Design review of a minibinder against a Micrococcales aromatic amino acid aminotransferase

Target aminotransferase sequence: MTSTAATDPQSGTAQTSSDGLVPLRPAVANLPAYVPGARPAEGVKVHRLASNENPYPPLPSVLDALSQVLGTINRYPDMAAVELHEALADFISAGRTRSFAPENIAIGTGSVAVLQHIMAAFVEPGDEVVYPWRSFEAYPIVVDVVGGTSVHVPLNDEHAIDMAALAAAVTERTRVVVVCTPNNPTGTAVSHAELEQLLAQVPSHVLVVIDEAYLEFVGGDDPVQALDLLDEYRNVVVLRTLSKAYGLAGLRVGYAVGDPRLIEGIRATSTPFGVSSVAQHAAVLSLAAHEELQQRVDELVQERARLVAALTDQGWELPQTQANFVWFPLGDEATDFAQAAREHGILVRPFAGEGVRVSVGDRDDNDALLAFTARWRSR

Starting binder, 67 residues: SVEDLFGDDLEGVIENIADYDLDMGLFFTYHFLRKAKEKGNKKLFKLVWNIYERLFPGAPIPEFLRS

Here is the predicted structure of the unmutated complex.
Amino acid sequence: MTSTAATDPQSGTAQTSSDGLVPLRPAVANLPAYVPGARPAEGVKVHRLASNENPYPPLPSVLDALSQVLGTINRYPDMAAVELHEALADFISAGRTRSFAPENIAIGTGSVAVLQHIMAAFVEPGDEVVYPWRSFEAYPIVVDVVGGTSVHVPLNDEHAIDMAALAAAVTERTRVVVVCTPNNPTGTAVSHAELEQLLAQVPSHVLVVIDEAYLEFVGGDDPVQALDLLDEYRNVVVLRTLSKAYGLAGLRVGYAVGDPRLIEGIRATSTPFGVSSVAQHAAVLSLAAHEELQQRVDELVQERARLVAALTDQGWELPQTQANFVWFPLGDEATDFAQAAREHGILVRPFAGEGVRVSVGDRDDNDALLAFTARWRSR
Amino acid sequence: SVEDLFGDDLEGVIENIADYDLDMGLFFTYHFLRKAKEKGNKKLFKLVWNIYERLFPGAPIPEFLRS
């Protein structure tokens, strides 16, 4: 008995003799029951190397400044995100002869959301989107959502983007070409010269998206300078995130840089109010602390170099990574490797039939990985 | 198809995307639920429904399932 007769609406319109409950609509009542997922065993140390997260927390100075912003969350965020756009414009202009302005920038709740906005702005059903495969797994999905057709261009034998084949895949139906550099999941990067060669071959009506989620970790001989190409190639959009090097994965901030006409279109397909006040302020603060964050990037790159050298000493032949992860091209062994790693408290990202992507963690994480990989090789 | 491209790995793909962008992970999950319903693909629907329940507890039941 859940109510009194005087005020309880449970005696209302829906009456069953045995329970008195309001019936669910049949479509809802017939949905499968929720089954909670398994939880990890207690007391097992878990090395989280599956999602390319920064192993370090945000800077203490950024965390301290954010505590002041938390006192203002009773207010809605700045819908136009004026301060963030200005901070981004200043940040990407720094050290360059060209000046970027807020109209060159579109923001979103991470770079995947910005990528979806880009596809929504430029791709009609039946249009082709060309990108390397295997690359970021969101690419085929964002294309499918808008009714486009993915054209996959295989990686070369070094697990790197085949830029000549990518250019050759462009047809009269191509609307977008995507280049992820460094490439997720293989870690390899294209050179600036290779990117210029691609841009020279792609028609000016085809949008080229340069996805630079991992740009801060690049240290090769001819690194891509994508922002320097935007004056000459007005069909280019550069996509970036604060989720990786900046360690703001949990706050969801990504952005695109391009010609104002392209950005206007991307903004038109964007979700309003998408970036919260806290995320906007955290992004501004983190951009101001970029030099301090660079020190942490340098530490991770040094740790990456140590990890790669040790793996080479174990006999691994791995792609040359310029990202915060390493690719194990294990083919059909990928799933078994990931399962075995999980049993040793190491979470990695398997790509069935192809390989395993493993994030670079802190030293303890990487030492645990090295112990596991040595065991794997001696099987 | 995209769902065939990923096969049994679709849950891992959605989980990885949700770790980067929770809202986009949910949006893509709704996309595949809609696609499975429209195509009558019961195997895909069951797979994606399990993903939805495991990764996005408490998210609203999408409108196309409520009618």

The site centered on target helices carrying Val112, Ala113, Ala138, Pro140, Ile141 and Val145, which met the binder's first three helices. Binder helix 2 also reached a charged region around target Glu137, Lys244, Arg349 and Arg357, while helix 4 and the tail lay along target Arg25 to Tyr34.

All structures and binding changes here were computed predictions, not measurements. Each trial modified the baseline, the best design up to that point.

Trial 1 made Val13→Arg + Tyr20→Trp + Trp49→Leu, and the binder was predicted to be far looser than the baseline. In helix 2, Val13 had rested against target Glu137, and Tyr20 had hydrogen-bonded to target Asn52 and Tyr214. In helix 4, Trp49 had covered target Leu31 and Pro32. The variant could not be placed reliably, and no single mutation could be blamed.

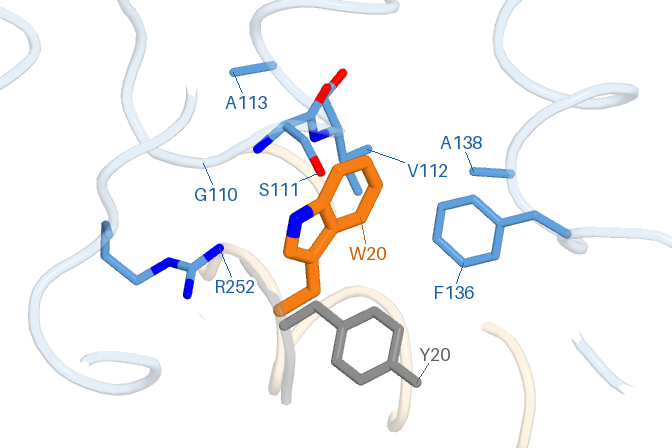
Tyr20→Trp overlaid on the baseline pose near target Val112, Phe136 and Arg252, with the old side chain gray, the new one orange and target residues blue. In every panel, a dashed line is a polar contact in that particular model; only those that persist from model to model count as bonds in the text.

Trial 2, Asn16→Tyr, was expected to lower affinity sharply. Asn16 in helix 2 had hydrogen-bonded to target Arg357. No dependable pose emerged, but a bulky ring may not have fitted where the short polar side chain sat.

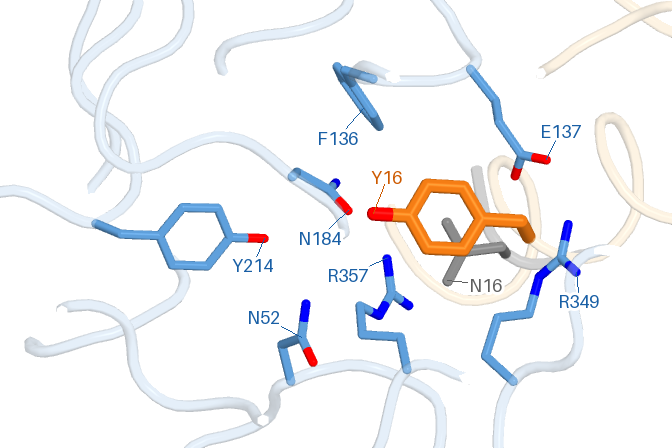
Asn16→Tyr overlaid on the baseline pose near target Glu137, Arg349 and Arg357.

With Ile17→Val in trial 3, predicted affinity fell steeply. Ile17 in helix 2 had pressed against target Ala138. Valine is one carbon smaller and perhaps left a gap against so small a partner, though the variant's placement was uncertain.

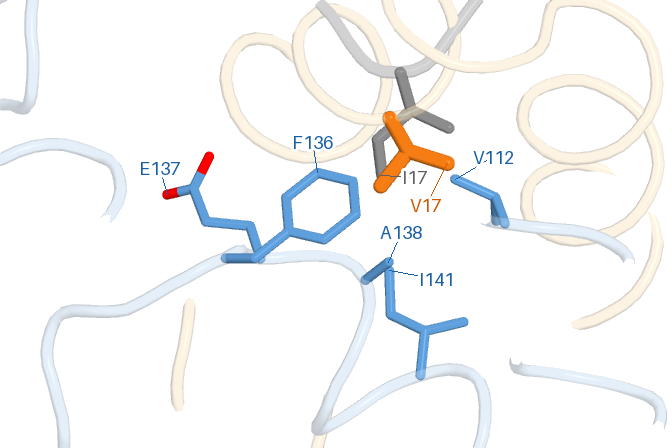
Ile17→Val beside target Val112, Ala138 and Ile141.

Trial 4, Val13→Trp, gave a binder modelled as much looser than the baseline. Valine had fitted against target Glu137, whereas tryptophan yielded no trustworthy pose. The large indole may have pushed helix 2 away from the target.

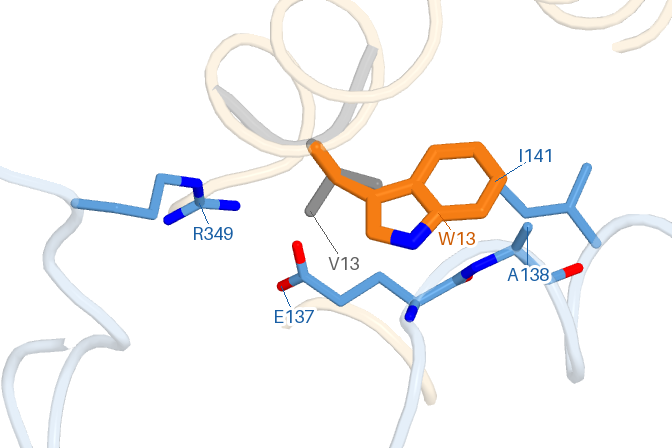
Val13→Trp overlaid on the baseline pose near target Glu137, Ala138 and Arg349.

In trial 5, Phe28→Trp was expected to lower affinity. Phe28 in helix 3 had nestled among target Val112, Ile141, Val142 and Val145. The new contacts could not be established, but this hydrophobic patch plausibly suited a phenyl ring better than a larger, partly polar indole.

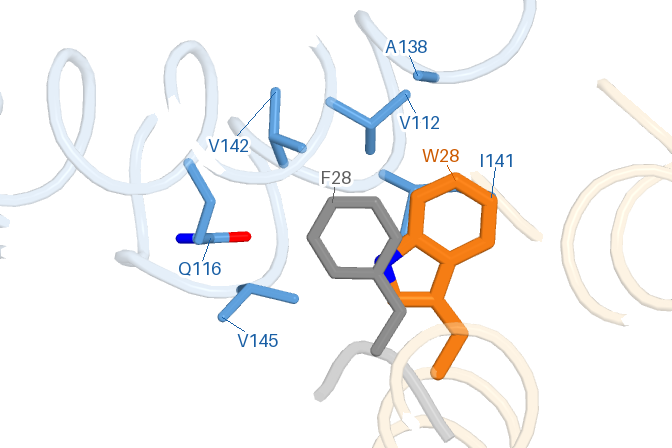
Phe28→Trp among target Val112, Ile141, Val142 and Val145.

With Ser67→Phe in trial 6, computed affinity stayed about the same, and serine was retained. The binder's last residue had only grazed target Arg25, and phenylalanine found no lasting contact, so it probably buried little extra surface.

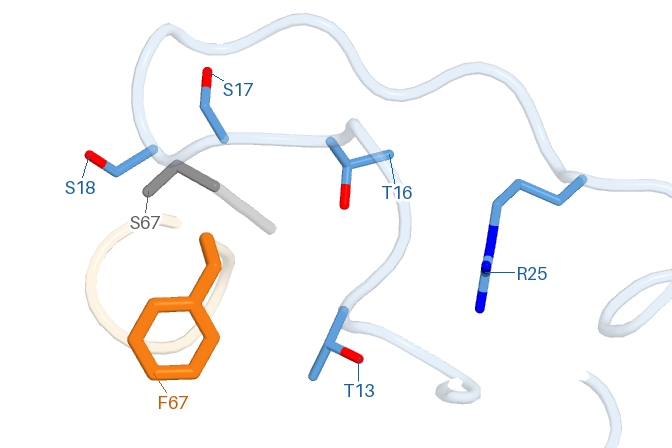
Ser67→Phe with target Thr16, Ser17, Ser18 and Arg25.

Trial 7, Ile17→Asn, left the binder far looser in the prediction. A polar amide replaced the hydrocarbon against target Ala138, and no reliable pose remained. Together with the valine result, this suggested a need for isoleucine's full nonpolar reach.

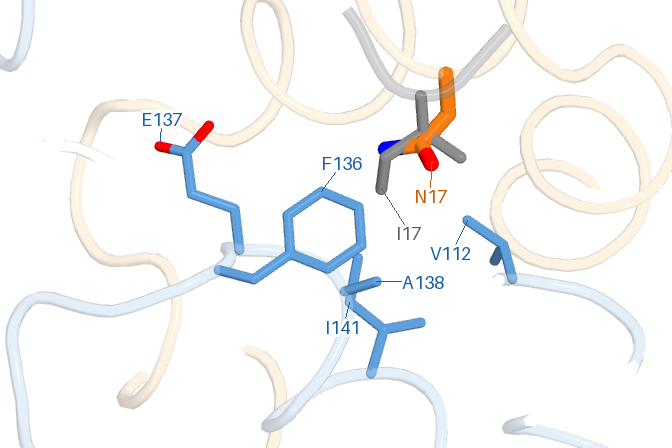
Ile17→Asn overlaid on the baseline pose near target Val112, Ala138 and Ile141.

Trial 8, His31→Leu, was expected to reduce affinity greatly. His31 in helix 3 had lain against target Asp144 and Val145 and hydrogen-bonded to the aspartate. Leucine's side chain cannot make that bond, a plausible cause, although the variant's position was unresolved.

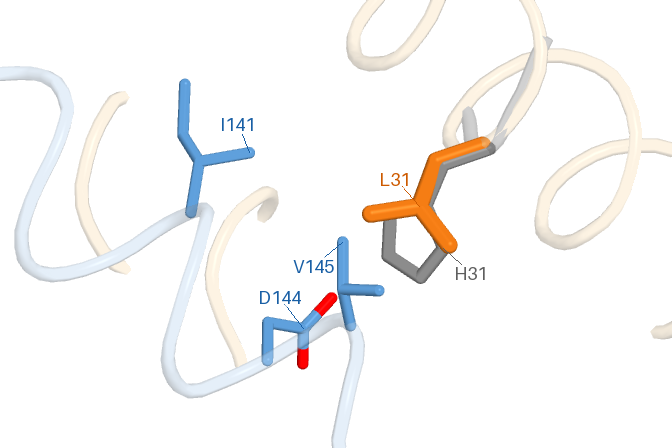
His31→Leu overlaid on the baseline pose near target Ile141, Asp144 and Val145.

With Asn16→Asp in trial 9, predicted affinity increased. The hydrogen bond to target Arg357 became a salt bridge. Unlike tyrosine, aspartate kept the original size while adding a complementary charge. That apparently outweighed both the nearby negative charge of target Glu137 and the loss of a backbone hydrogen bond between binder Tyr20 and target Arg252. This variant became the baseline.

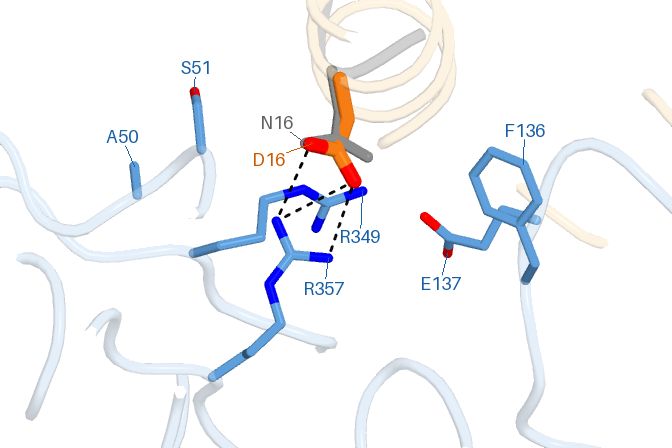
Asn16→Asp beside target Glu137, Arg349 and Arg357.

Trial 10, Phe32→Tyr, produced a binder computed to be far looser than the new baseline. Phe32 in helix 3 had leaned on target Ile141. The variant had no convincing pose, but burying a hydroxyl without a polar partner could explain the cost.

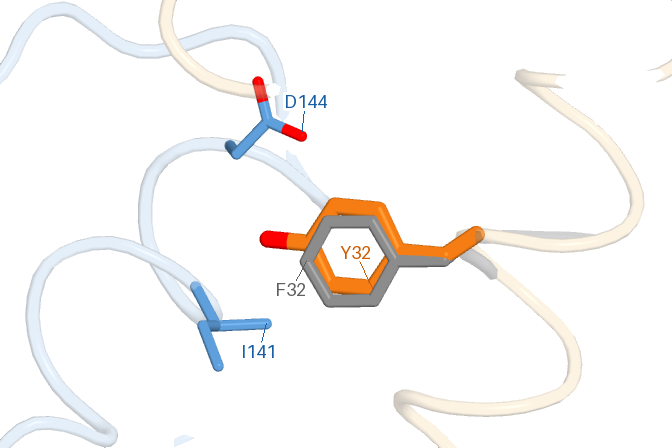
Phe32→Tyr overlaid on the baseline pose near target Ile141 and Asp144.

In trial 11, Tyr20→Glu + Glu53→Met + Arg66→Leu was expected to raise affinity. In the baseline, Tyr20 had touched target Val112, Phe136 and Lys244 and hydrogen-bonded to Asn184 and Tyr214. Glu20 instead formed a salt bridge with target Lys244 and a hydrogen bond to Ser111. Met53 in helix 4 kept the contact with target Tyr34, offering the ring a less polar neighbor. In the tail, Leu66 preserved the backbone hydrogen bond to target Arg25 and added contact with Ala27. Charge pairing and nonpolar packing could each have helped, but their shares were not separated. All three mutations were carried forward.

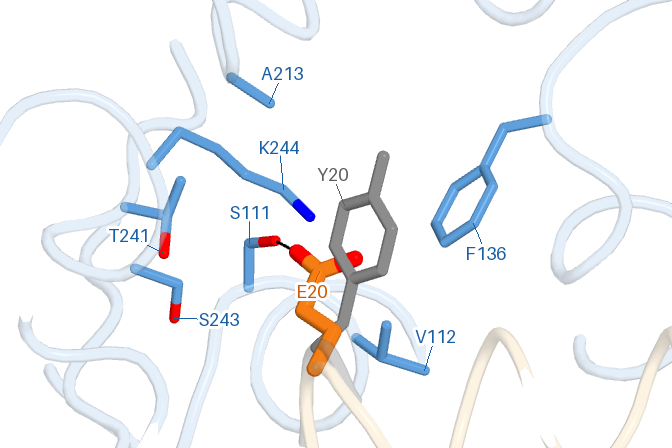
Tyr20→Glu among target Ser111, Val112, Phe136 and Lys244.

With Met24→Glu + Met53→Glu in trial 12, modelled affinity dropped sharply. Binder residue 24, in helix 3, still met target Val112, Ala113 and Gln116, residue 53 still met target Tyr34, and binder Asp21 gained contact with target Gly110. The contacts alone therefore did not explain the drop. Stripping water from carboxylates against largely nonpolar surfaces may have been costly, though neither mutation was tested alone.

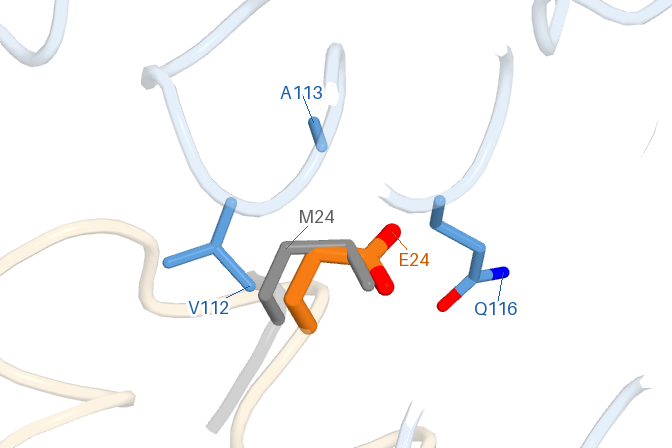
Met24→Glu beside target Val112, Ala113 and Gln116.

Trial 13, Met53→Trp, was predicted to bind on par with the baseline. Both side chains lay against target Tyr34, so the position seemed to accept more bulk without profiting from it. Methionine stayed.

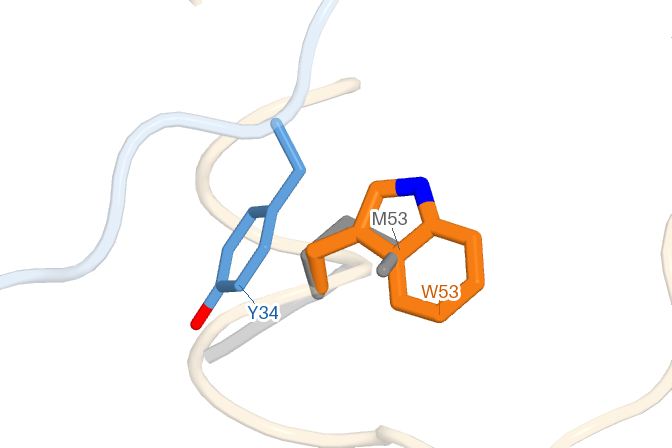
Met53→Trp beside target Tyr34.

In trial 14, Gly12→Ile + Leu22→Arg was expected to raise affinity. Gly12 in helix 2 had scarcely reached target Arg349, whereas isoleucine settled against it. Binder residue 22, in helix 3, only brushed target Arg252 before and after. Binder Asp9 lost both its salt bridge to target Arg349 and its closeness to the like-charged Glu137, and binder Asp21 lost a hydrogen bond to the backbone of target Ala113. Added packing and a helix steadied by replacing glycine were plausible reasons, but a contribution from Arg22 could not be excluded. Both mutations entered the baseline.

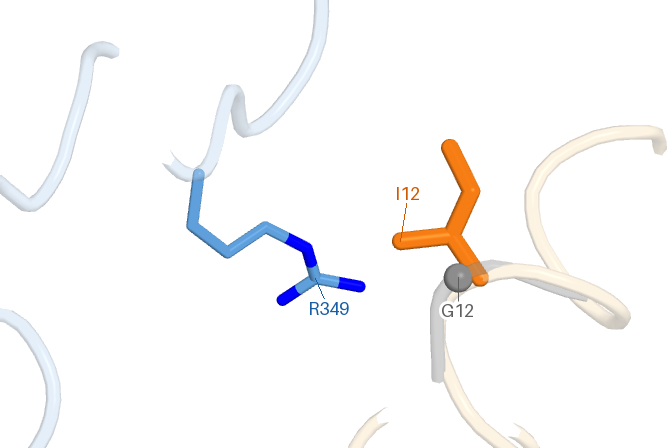
Gly12→Ile beside target Arg349.

With Phe27→Gln + Leu66→Lys in trial 15, predicted affinity held about level. Phe27 in helix 3 had covered target Gln116 and Val145, while glutamine made no consistent contact. Lys66 kept the backbone bond to target Arg25 and lay along Arg25 and Val28, and binder Asp19 and Asp21 also gained contacts. Gains and losses may have cancelled, and neither mutation was kept.

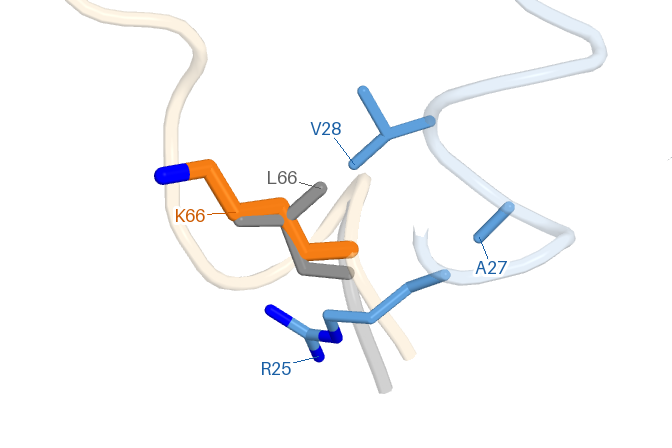
Leu66→Lys beside target Arg25, Ala27 and Val28.

The best design came from trial 14 and was predicted to bind far better than the start, with a confidently modelled interface. It carried Gly12→Ile + Asn16→Asp + Tyr20→Glu + Leu22→Arg + Glu53→Met + Arg66→Leu.

Final binder: SVEDLFGDDLEIVIEDIADEDRDMGLFFTYHFLRKAKEKGNKKLFKLVWNIYMRLFPGAPIPEFLLS

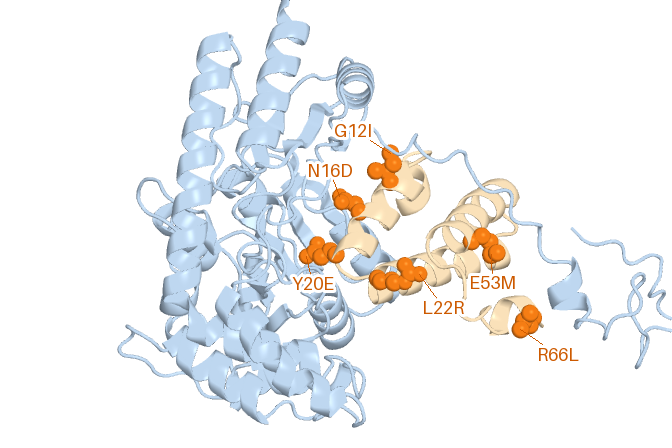
The final complex, with the target pale blue, the binder pale orange and side chains that differ from the start as orange spheres.

Overall, the predictions favored acidic side chains on helix 2 facing the target's basic residues. Binder Asp16, which ended up bridging target Arg349 and Arg357, was the only gain traced to a single mutation. Glu20 against target Lys244, Ile12 against Arg349 and Met53 against Tyr34 were each favored within a combination.

The predictions also favored preserving the binder's close fit to the target helices: compact Val13, nonpolar Ile17, phenylalanine at 28 and 32, hydrogen-bonding His31 and probably an uncharged Met24. The changes to avoid were large rings at 13 or 16, a smaller or polar residue at 17, tryptophan at 28, leucine at 31, a hydroxyl on the ring at 32, and glutamates at 24 and 53 together. Extra aromatic bulk at 53 or 67 brought no predicted benefit.